Designing an antibody Fv against a Vibrio taketomensis ArsR/SmtB family transcription factor

Target sequence: MNEQQLAIQADFFKALAHPARLQIIMLLAEGEKCVCEINDALTLDMSVISRHLKQLQDVKVLSSERKGKNVFYKLEMTCVLNFIECSYTKQNPNVCTCGSC

Starting antibody: VH: QVQLVQSGGGVVQPGRSLKLSCLASGYLFELYSMNWVKQRPGRGLEWIGRIRAVNDTLHYNQDFKDRFTISRDKSKNTLYLQMNSLRPEDTAVYYCARLIGNALFDWGQGTLVTVSS VL: DIQMTQSPSTLSASVGDRVTITCKASENIYDSLSWYQQKPGKAPKLLIYGADTLHTGVPSRFSGSGSGTDFTLTISSLQPDDFATYYCGQQFHTPLTFGQGTKVEVK

The predicted pose of the binder on its target:
Amino acid sequence: MNEQQLAIQADFFKALAHPARLQIIMLLAEGEKCVCEINDALTLDMSVISRHLKQLQDVKVLSSERKGKNVFYKLEMTCVLNFIECSYTKQNPNVCTCGSC
Amino acid sequence: QVQLVQSGGGVVQPGRSLKLSCLASGYLFELYSMNWVKQRPGRGLEWIGRIRAVNDTLHYNQDFKDRFTISRDKSKNTLYLQMNSLRPEDTAVYYCARLIGNALFDWGQGTLVTVSS
Amino acid sequence: DIQMTQSPSTLSASVGDRVTITCKASENIYDSLSWYQQKPGKAPKLLIYGADTLHTGVPSRFSGSGSGTDFTLTISSLQPDDFATYYCGQQFHTPLTFGQGTKVEVK
């Protein structure tokens, strides 16, 4: 992996490194949502939510699609949920998330 | 391997209360929205409500909002349904289910509740 | 609330038949439609999500189609294991709602 490819991977991890962006990922695990539905669930300013969505989309964690009048966001990189689970389990050794604990 | 193991059912008299449990394993419990679904004998499926992963936000079917309460204990990986002021029409099998991608991907085995004198 | 209407309510079929079940939503739910199979005494089991995506482990004889308000579940060649009750559902808007079910029974 060359220096440019390492920078791409680092940008991906930076995009995950924010509580609001992790909450957006958790919301979209339920299914695709428009920006207003995400805003209603997080009670953040629309401009803040739009910036977070762009950051996650730029690294391909999310995709968007226009459906009628609304733009819907969908979690594409579902493996991010598994990564969060792995990290959480290591940081909380009492928690069992698999059959092999 | 995701498992949802249910308990807490039984036969109760009208007007009494009952608390159903759903023990989750094989995934990070608080990362996903969890749901309760009712099925009366020989009848279809009726959604009771959910607890959302983000902020534990609760959503209820209006038919159940007055008498039923959803909660969870993440330290025990357990989802609960508190059922109050039980009526004969509450006689049903109750399922817990995990919501992913606008579908109920994983279901518990069901818990029978019988409300009779 | 989004009402889901299935048809038919009951369907008699033989092994090898092509079986078609329809589901109509009272509002546009785009492609957010799921199909479930339930056998007596068992929990429902997810077959299809997103209108047309087979859940892992579901046989390829099952397929889903449709968008907006009109959706179809098809079993291309009915097998003995496929005699069951089928439900459509939408988990797009609360309250989450289901069709009344379609019982597929032996002819």

Residues are numbered sequentially along each chain. Every structure and binding change here comes from computer prediction, with nothing measured at the bench.

The heavy chain initially lies against a target helix bearing Met26, Leu27 and Glu30, with CDR-H1 extending to the target's Glu85, Tyr88 and Thr97. The light chain meets the target's strand residues Lys67 and Phe72. Each candidate is compared with the parent, the best design so far.

What does heavy-chain S33N do in CDR-H1? It brings a large predicted loss. Heavy-chain Ser33 sits against target Glu30 and hydrogen-bonds to it, whereas the asparagine candidate cannot be placed reliably on the target. The larger amide may not fit.

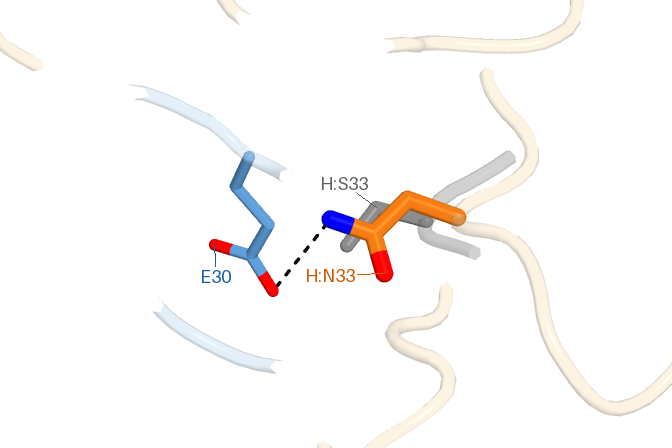
Heavy-chain S33N is shown near target Glu30, with the old side chain gray, the new one orange and target residues blue. These views use one predicted model apiece and draw its polar contacts as dashes; some don't hold up in repeat predictions, and the text doesn't count them.

How about heavy-chain N102D with light-chain S32T? Predicted affinity decreases sharply. Heavy-chain Asn102, in CDR-H3, bonds backbone to backbone with target Glu30, and light-chain Ser32 grazes target Glu32. Another negative charge near these glutamates could be repelled, but the new complex is too uncertain to tell, and neither change is tested alone.

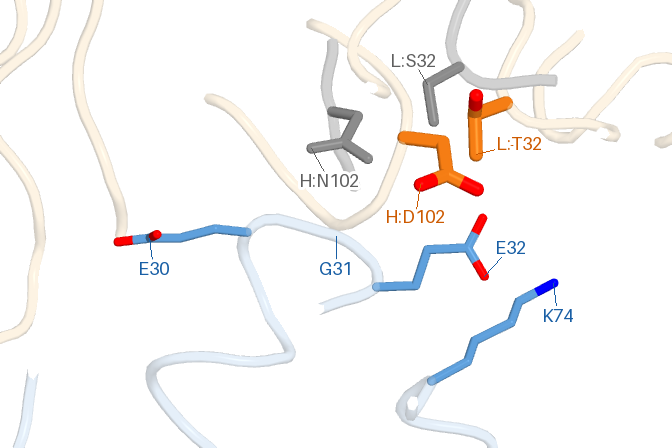
Heavy-chain N102D and light-chain S32T appear with target Glu30, Gly31, Glu32 and Lys74.

What happens with heavy-chain R50T in CDR-H2? It is predicted to be tolerated, with no clear gain, so the parent stays. The arginine's salt bridge to target Glu30 disappears, and threonine makes no lasting contact. That bridge seems dispensable here, perhaps because heavy-chain Arg52 also pairs with Glu30.

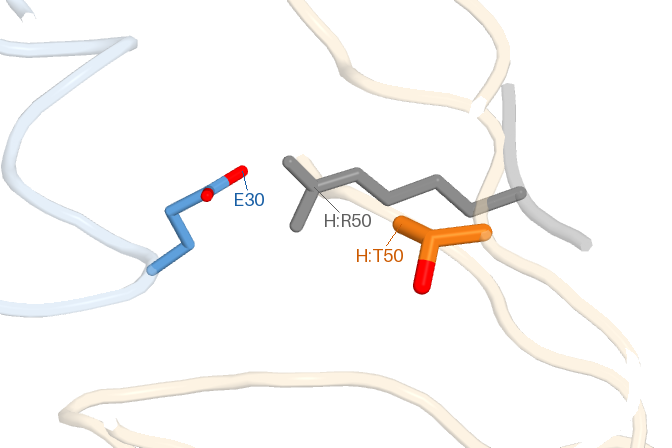
Heavy-chain R50T is shown beside target Glu30.

Suppose heavy-chain Y27M and S33N join light-chain F92W? The result is a large predicted loss, with no dependable model of the complex. In the parent, heavy-chain Tyr27 bonds through its backbone to target Thr97, and light-chain Phe92 rests on target Phe72. S33N alone has a similar effect, so we learn little about its companions.

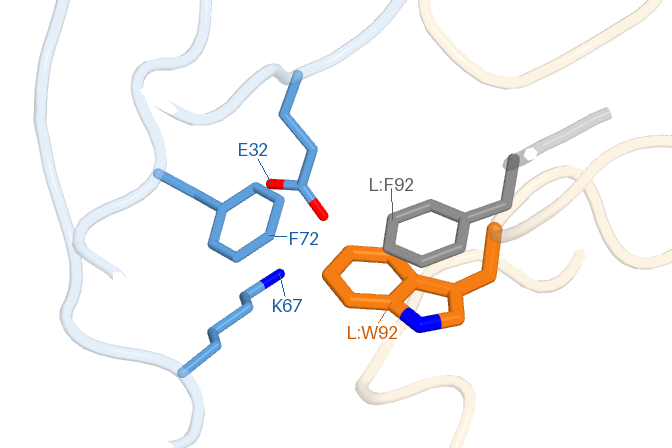
Light-chain F92W appears with target Glu32, Lys67 and Phe72.

How do heavy-chain Y27W and G101D fare together? Predicted affinity is essentially unchanged, and the parent stays. The tryptophan only brushes target Glu85 and Thr97, losing the backbone bond. The aspartate, in CDR-H3, keeps glycine's backbone bonds to target Ala29 and Glu30, so these do not require glycine.

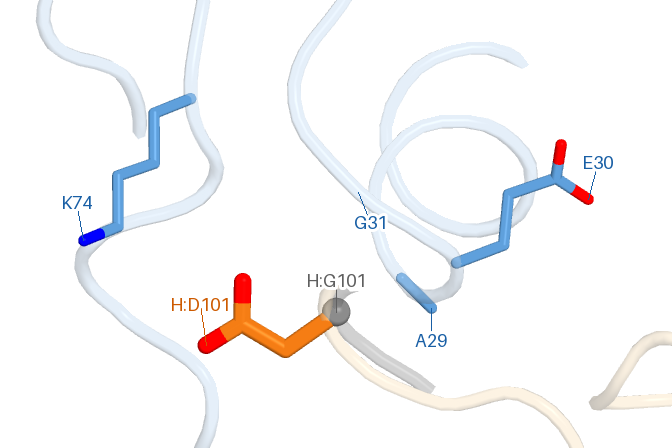
Heavy-chain G101D is drawn with target Ala29, Glu30, Gly31 and Lys74.

And heavy-chain Y27F alone? It is predicted to be neutral and is not kept. The backbone bond to target Thr97 again gives way to a light touch, while heavy-chain Leu31 shifts from target Leu81 to Ile84. Neither that bond nor the tyrosine hydroxyl appears essential.

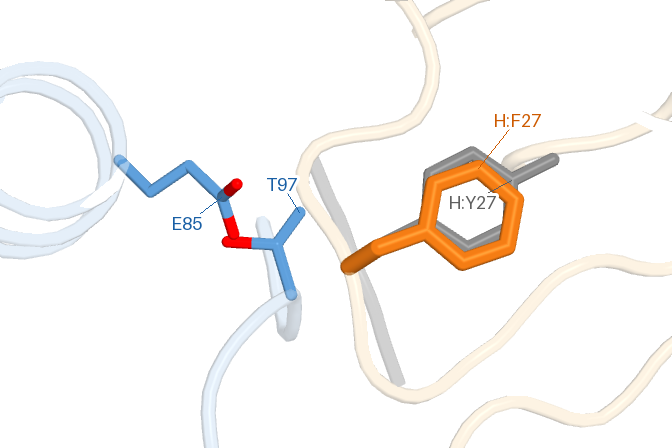
Heavy-chain Y27F is shown with target Glu85 and Thr97.

What follows from heavy-chain R52Q in CDR-H2? Predicted affinity increases, and this candidate becomes the parent. Arginine forms a salt bridge with target Glu30 and leans on Leu27, but also lies close to the target's positive Lys33. Neutral glutamine hydrogen-bonds to Glu30, probably satisfying it without the repulsion. Light-chain Tyr30 also gains a hydrogen bond to the backbone of target Gly68.

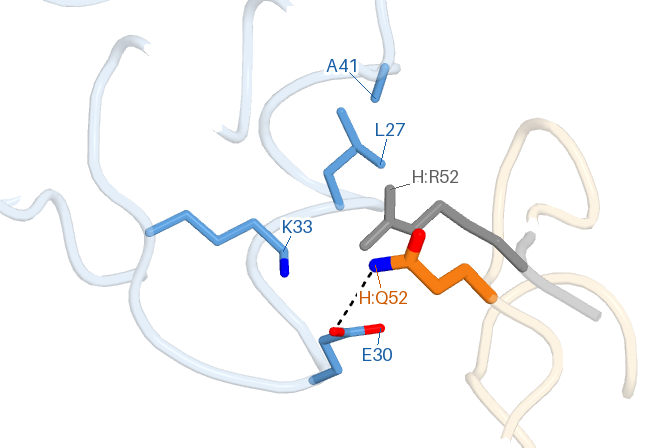
Heavy-chain R52Q appears with target Leu27, Glu30, Lys33 and Ala41.

What of heavy-chain E30L with light-chain Y30F and S32R? Together they give a predicted loss. The leucine and phenylalanine still lie against target Tyr88 and Lys67, respectively, but cannot make the old hydrogen bonds to Tyr88 and Gly68. The arginine gains a salt bridge to target Glu32 while approaching Lys67, a like charge. Any of these costs could contribute.

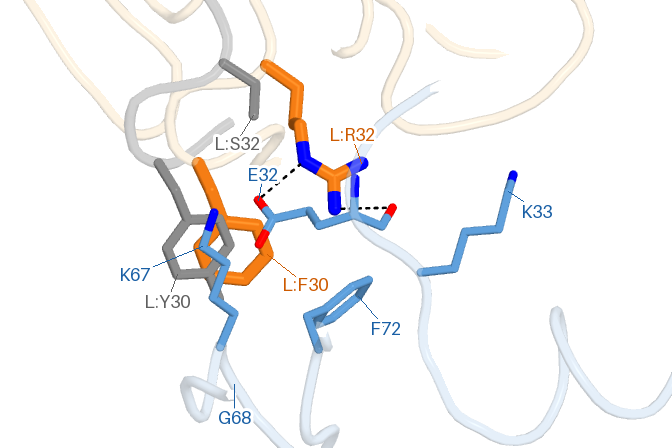
Light-chain Y30F and S32R are drawn with target Glu32, Lys33, Lys67, Gly68 and Phe72.

Where do heavy-chain L28V and N55I lead? They are predicted to be severely damaging. Heavy-chain Leu28 nestles against target Glu85, Tyr88 and Thr97, and heavy-chain Asn55 hydrogen-bonds to the backbone of target Ala41. Valine has less reach and isoleucine lacks a polar side chain, but without a trustworthy complex either explanation is tentative.

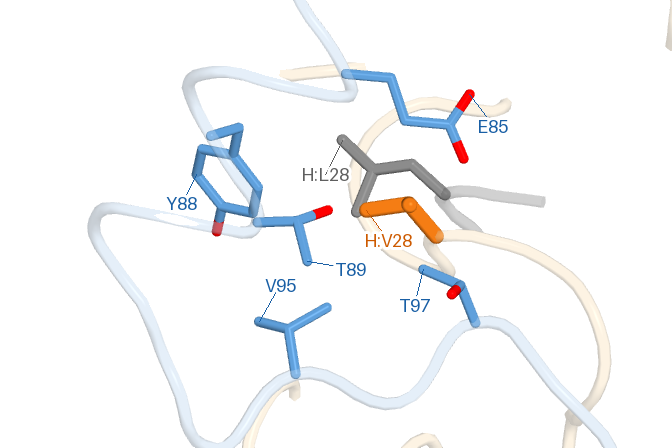
Heavy-chain L28V is shown among target Glu85, Tyr88, Thr89, Val95 and Thr97.

What if CDR-H3 takes heavy-chain L99I and N102Y? Predicted affinity decreases. Isoleucine touches target Glu30 as leucine does, but tyrosine lies against target Glu32, and heavy-chain positions 101 and 102 both lose their backbone bonds to Glu30. The pair may pull the loop out of alignment.

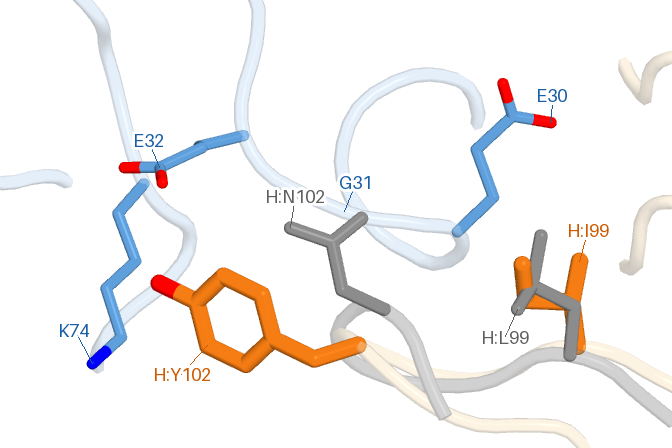
Heavy-chain L99I and N102Y appear with target Glu30, Gly31, Glu32 and Lys74.

How do heavy-chain G26T, L31P and I100Y compare with the parent? They produce a predicted loss. Threonine gains a backbone bond to target Thr97 as heavy-chain Tyr27 loses its own, proline keeps the contact with target Met26, and tyrosine settles against target Ala29. Heavy-chain Leu28 trades target Glu85 for Val95. CDR-H1 seems to shift, though no single cause stands out.

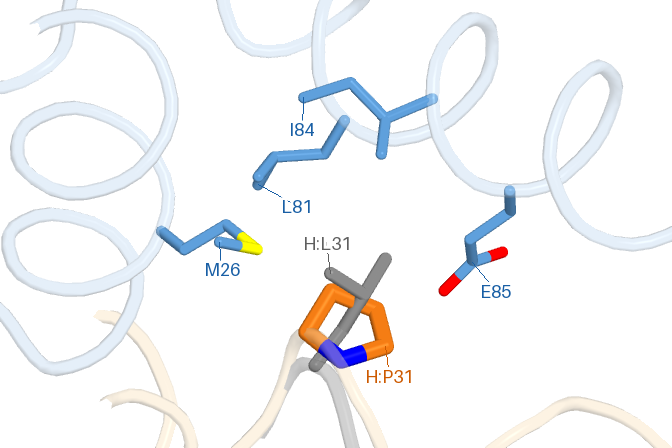
Heavy-chain L31P is drawn with target Met26, Leu81, Ile84 and Glu85.

What comes of heavy-chain S33A with light-chain Y30W? The pair is predicted to be advantageous, and both changes enter the parent. Alanine gives up serine's hydrogen bond but stays against target Glu30, suggesting that smallness matters more than polarity here. Tryptophan replaces tyrosine's bond to target Gly68 with a broad ring lying across Lys67 and Gly68. Their separate contributions are unknown.

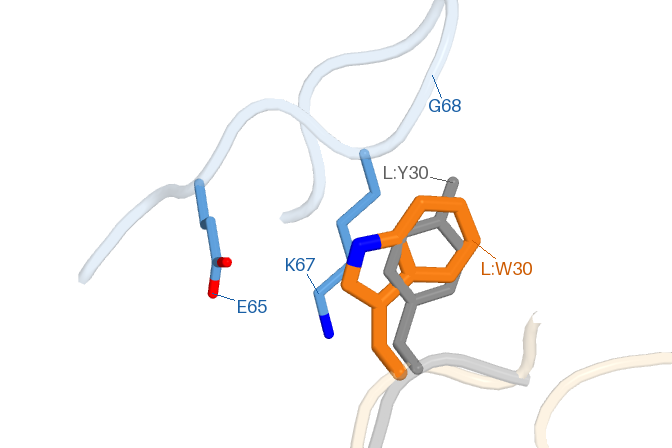
Light-chain Y30W is shown with target Glu65, Lys67 and Gly68.

What about heavy-chain Q52R and G101L with light-chain W30Y? Predicted affinity decreases steeply. Two of these undo earlier changes: arginine regains its bridge to target Glu30 and its unfavorable neighbor Lys33, and tyrosine touches target Lys67 but not Gly68. Leucine keeps the backbone bonds and reaches target Thr78, while heavy-chain Arg50 loses its salt bridge. The reversals plausibly contribute, although leucine may too.

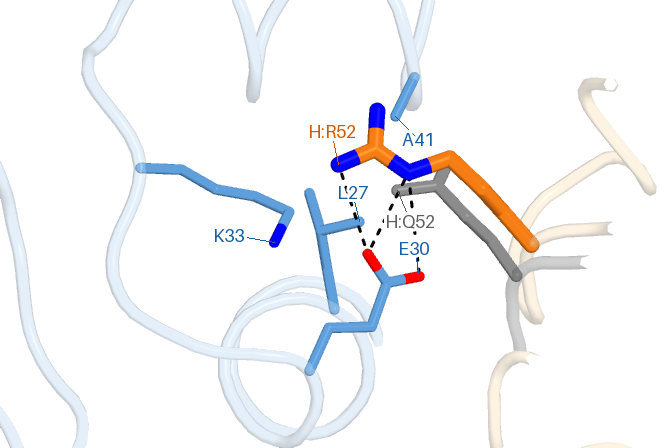
Heavy-chain Q52R appears beside target Leu27, Glu30, Lys33 and Ala41.

How does the parent respond to heavy-chain L31V and N102S? There is a predicted loss. Valine holds target Met26 but no longer reaches Leu81, while serine preserves the backbone bond to target Glu30. Reduced hydrophobic contact is one possible cause, but an effect of the serine cannot be excluded.

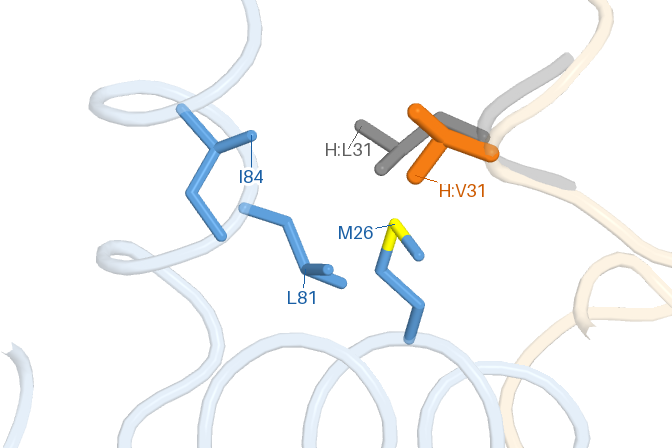
Heavy-chain L31V is drawn with target Met26, Leu81 and Ile84.

And heavy-chain E30D and T57K with light-chain D52S? They yield a predicted gain, and all three are kept. In CDR-H2, lysine forms a salt bridge to target Asp40 where threonine makes no lasting contact. The shorter aspartate loses the hydrogen bond to target Tyr88, and light-chain position 52 has no stable contact either way. Heavy-chain Leu31 also leaves target Leu81. The new bridge is the likeliest benefit, though it is not tested alone.

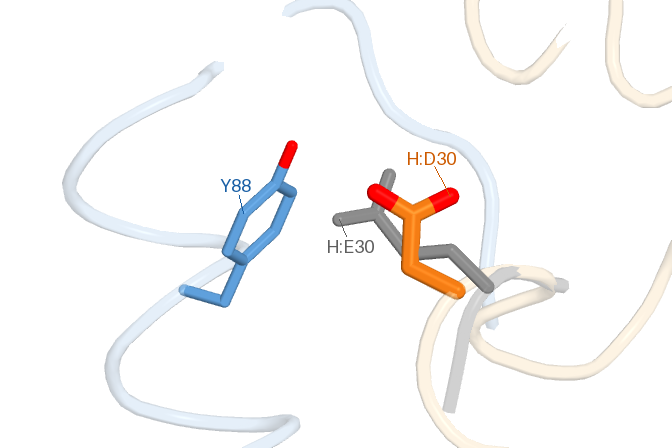
Heavy-chain E30D is shown near target Tyr88.

This candidate is the best overall, with a confidently modelled interface and a large predicted gain over the start. It carries heavy-chain E30D, S33A, R52Q and T57K, and light-chain Y30W and D52S.

Final antibody: VH: QVQLVQSGGGVVQPGRSLKLSCLASGYLFDLYAMNWVKQRPGRGLEWIGRIQAVNDKLHYNQDFKDRFTISRDKSKNTLYLQMNSLRPEDTAVYYCARLIGNALFDWGQGTLVTVSS VL: DIQMTQSPSTLSASVGDRVTITCKASENIWDSLSWYQQKPGKAPKLLIYGASTLHTGVPSRFSGSGSGTDFTLTISSLQPDDFATYYCGQQFHTPLTFGQGTKVEVK

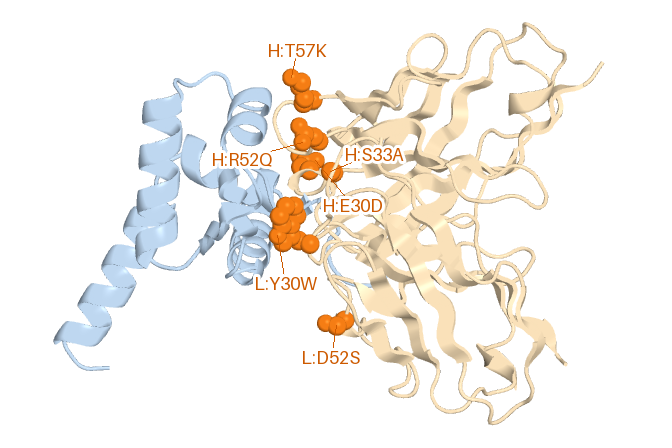
The final complex shows the target in pale blue, the antibody in pale orange and the changed side chains as orange spheres.

So what does this target want? The predictions favor a pocket around its Glu30: a small residue at heavy-chain 33, neutral glutamine at heavy-chain 52, and backbone bonds from heavy-chain 101 and 102. The favored design also keeps heavy-chain Leu28, Leu31 and Val54 against the target's helices, with heavy-chain Asn55 bonding to target Ala41 and heavy-chain Lys57 pairing with target Asp40. Aromatic rings at light-chain 30 and 92 cover the region around target Lys67.

The predictions disfavor asparagine at heavy-chain 33 and arginine at heavy-chain 52. Shortening those two leucines or replacing heavy-chain Asn102 also looks risky, though that evidence comes only from combined changes.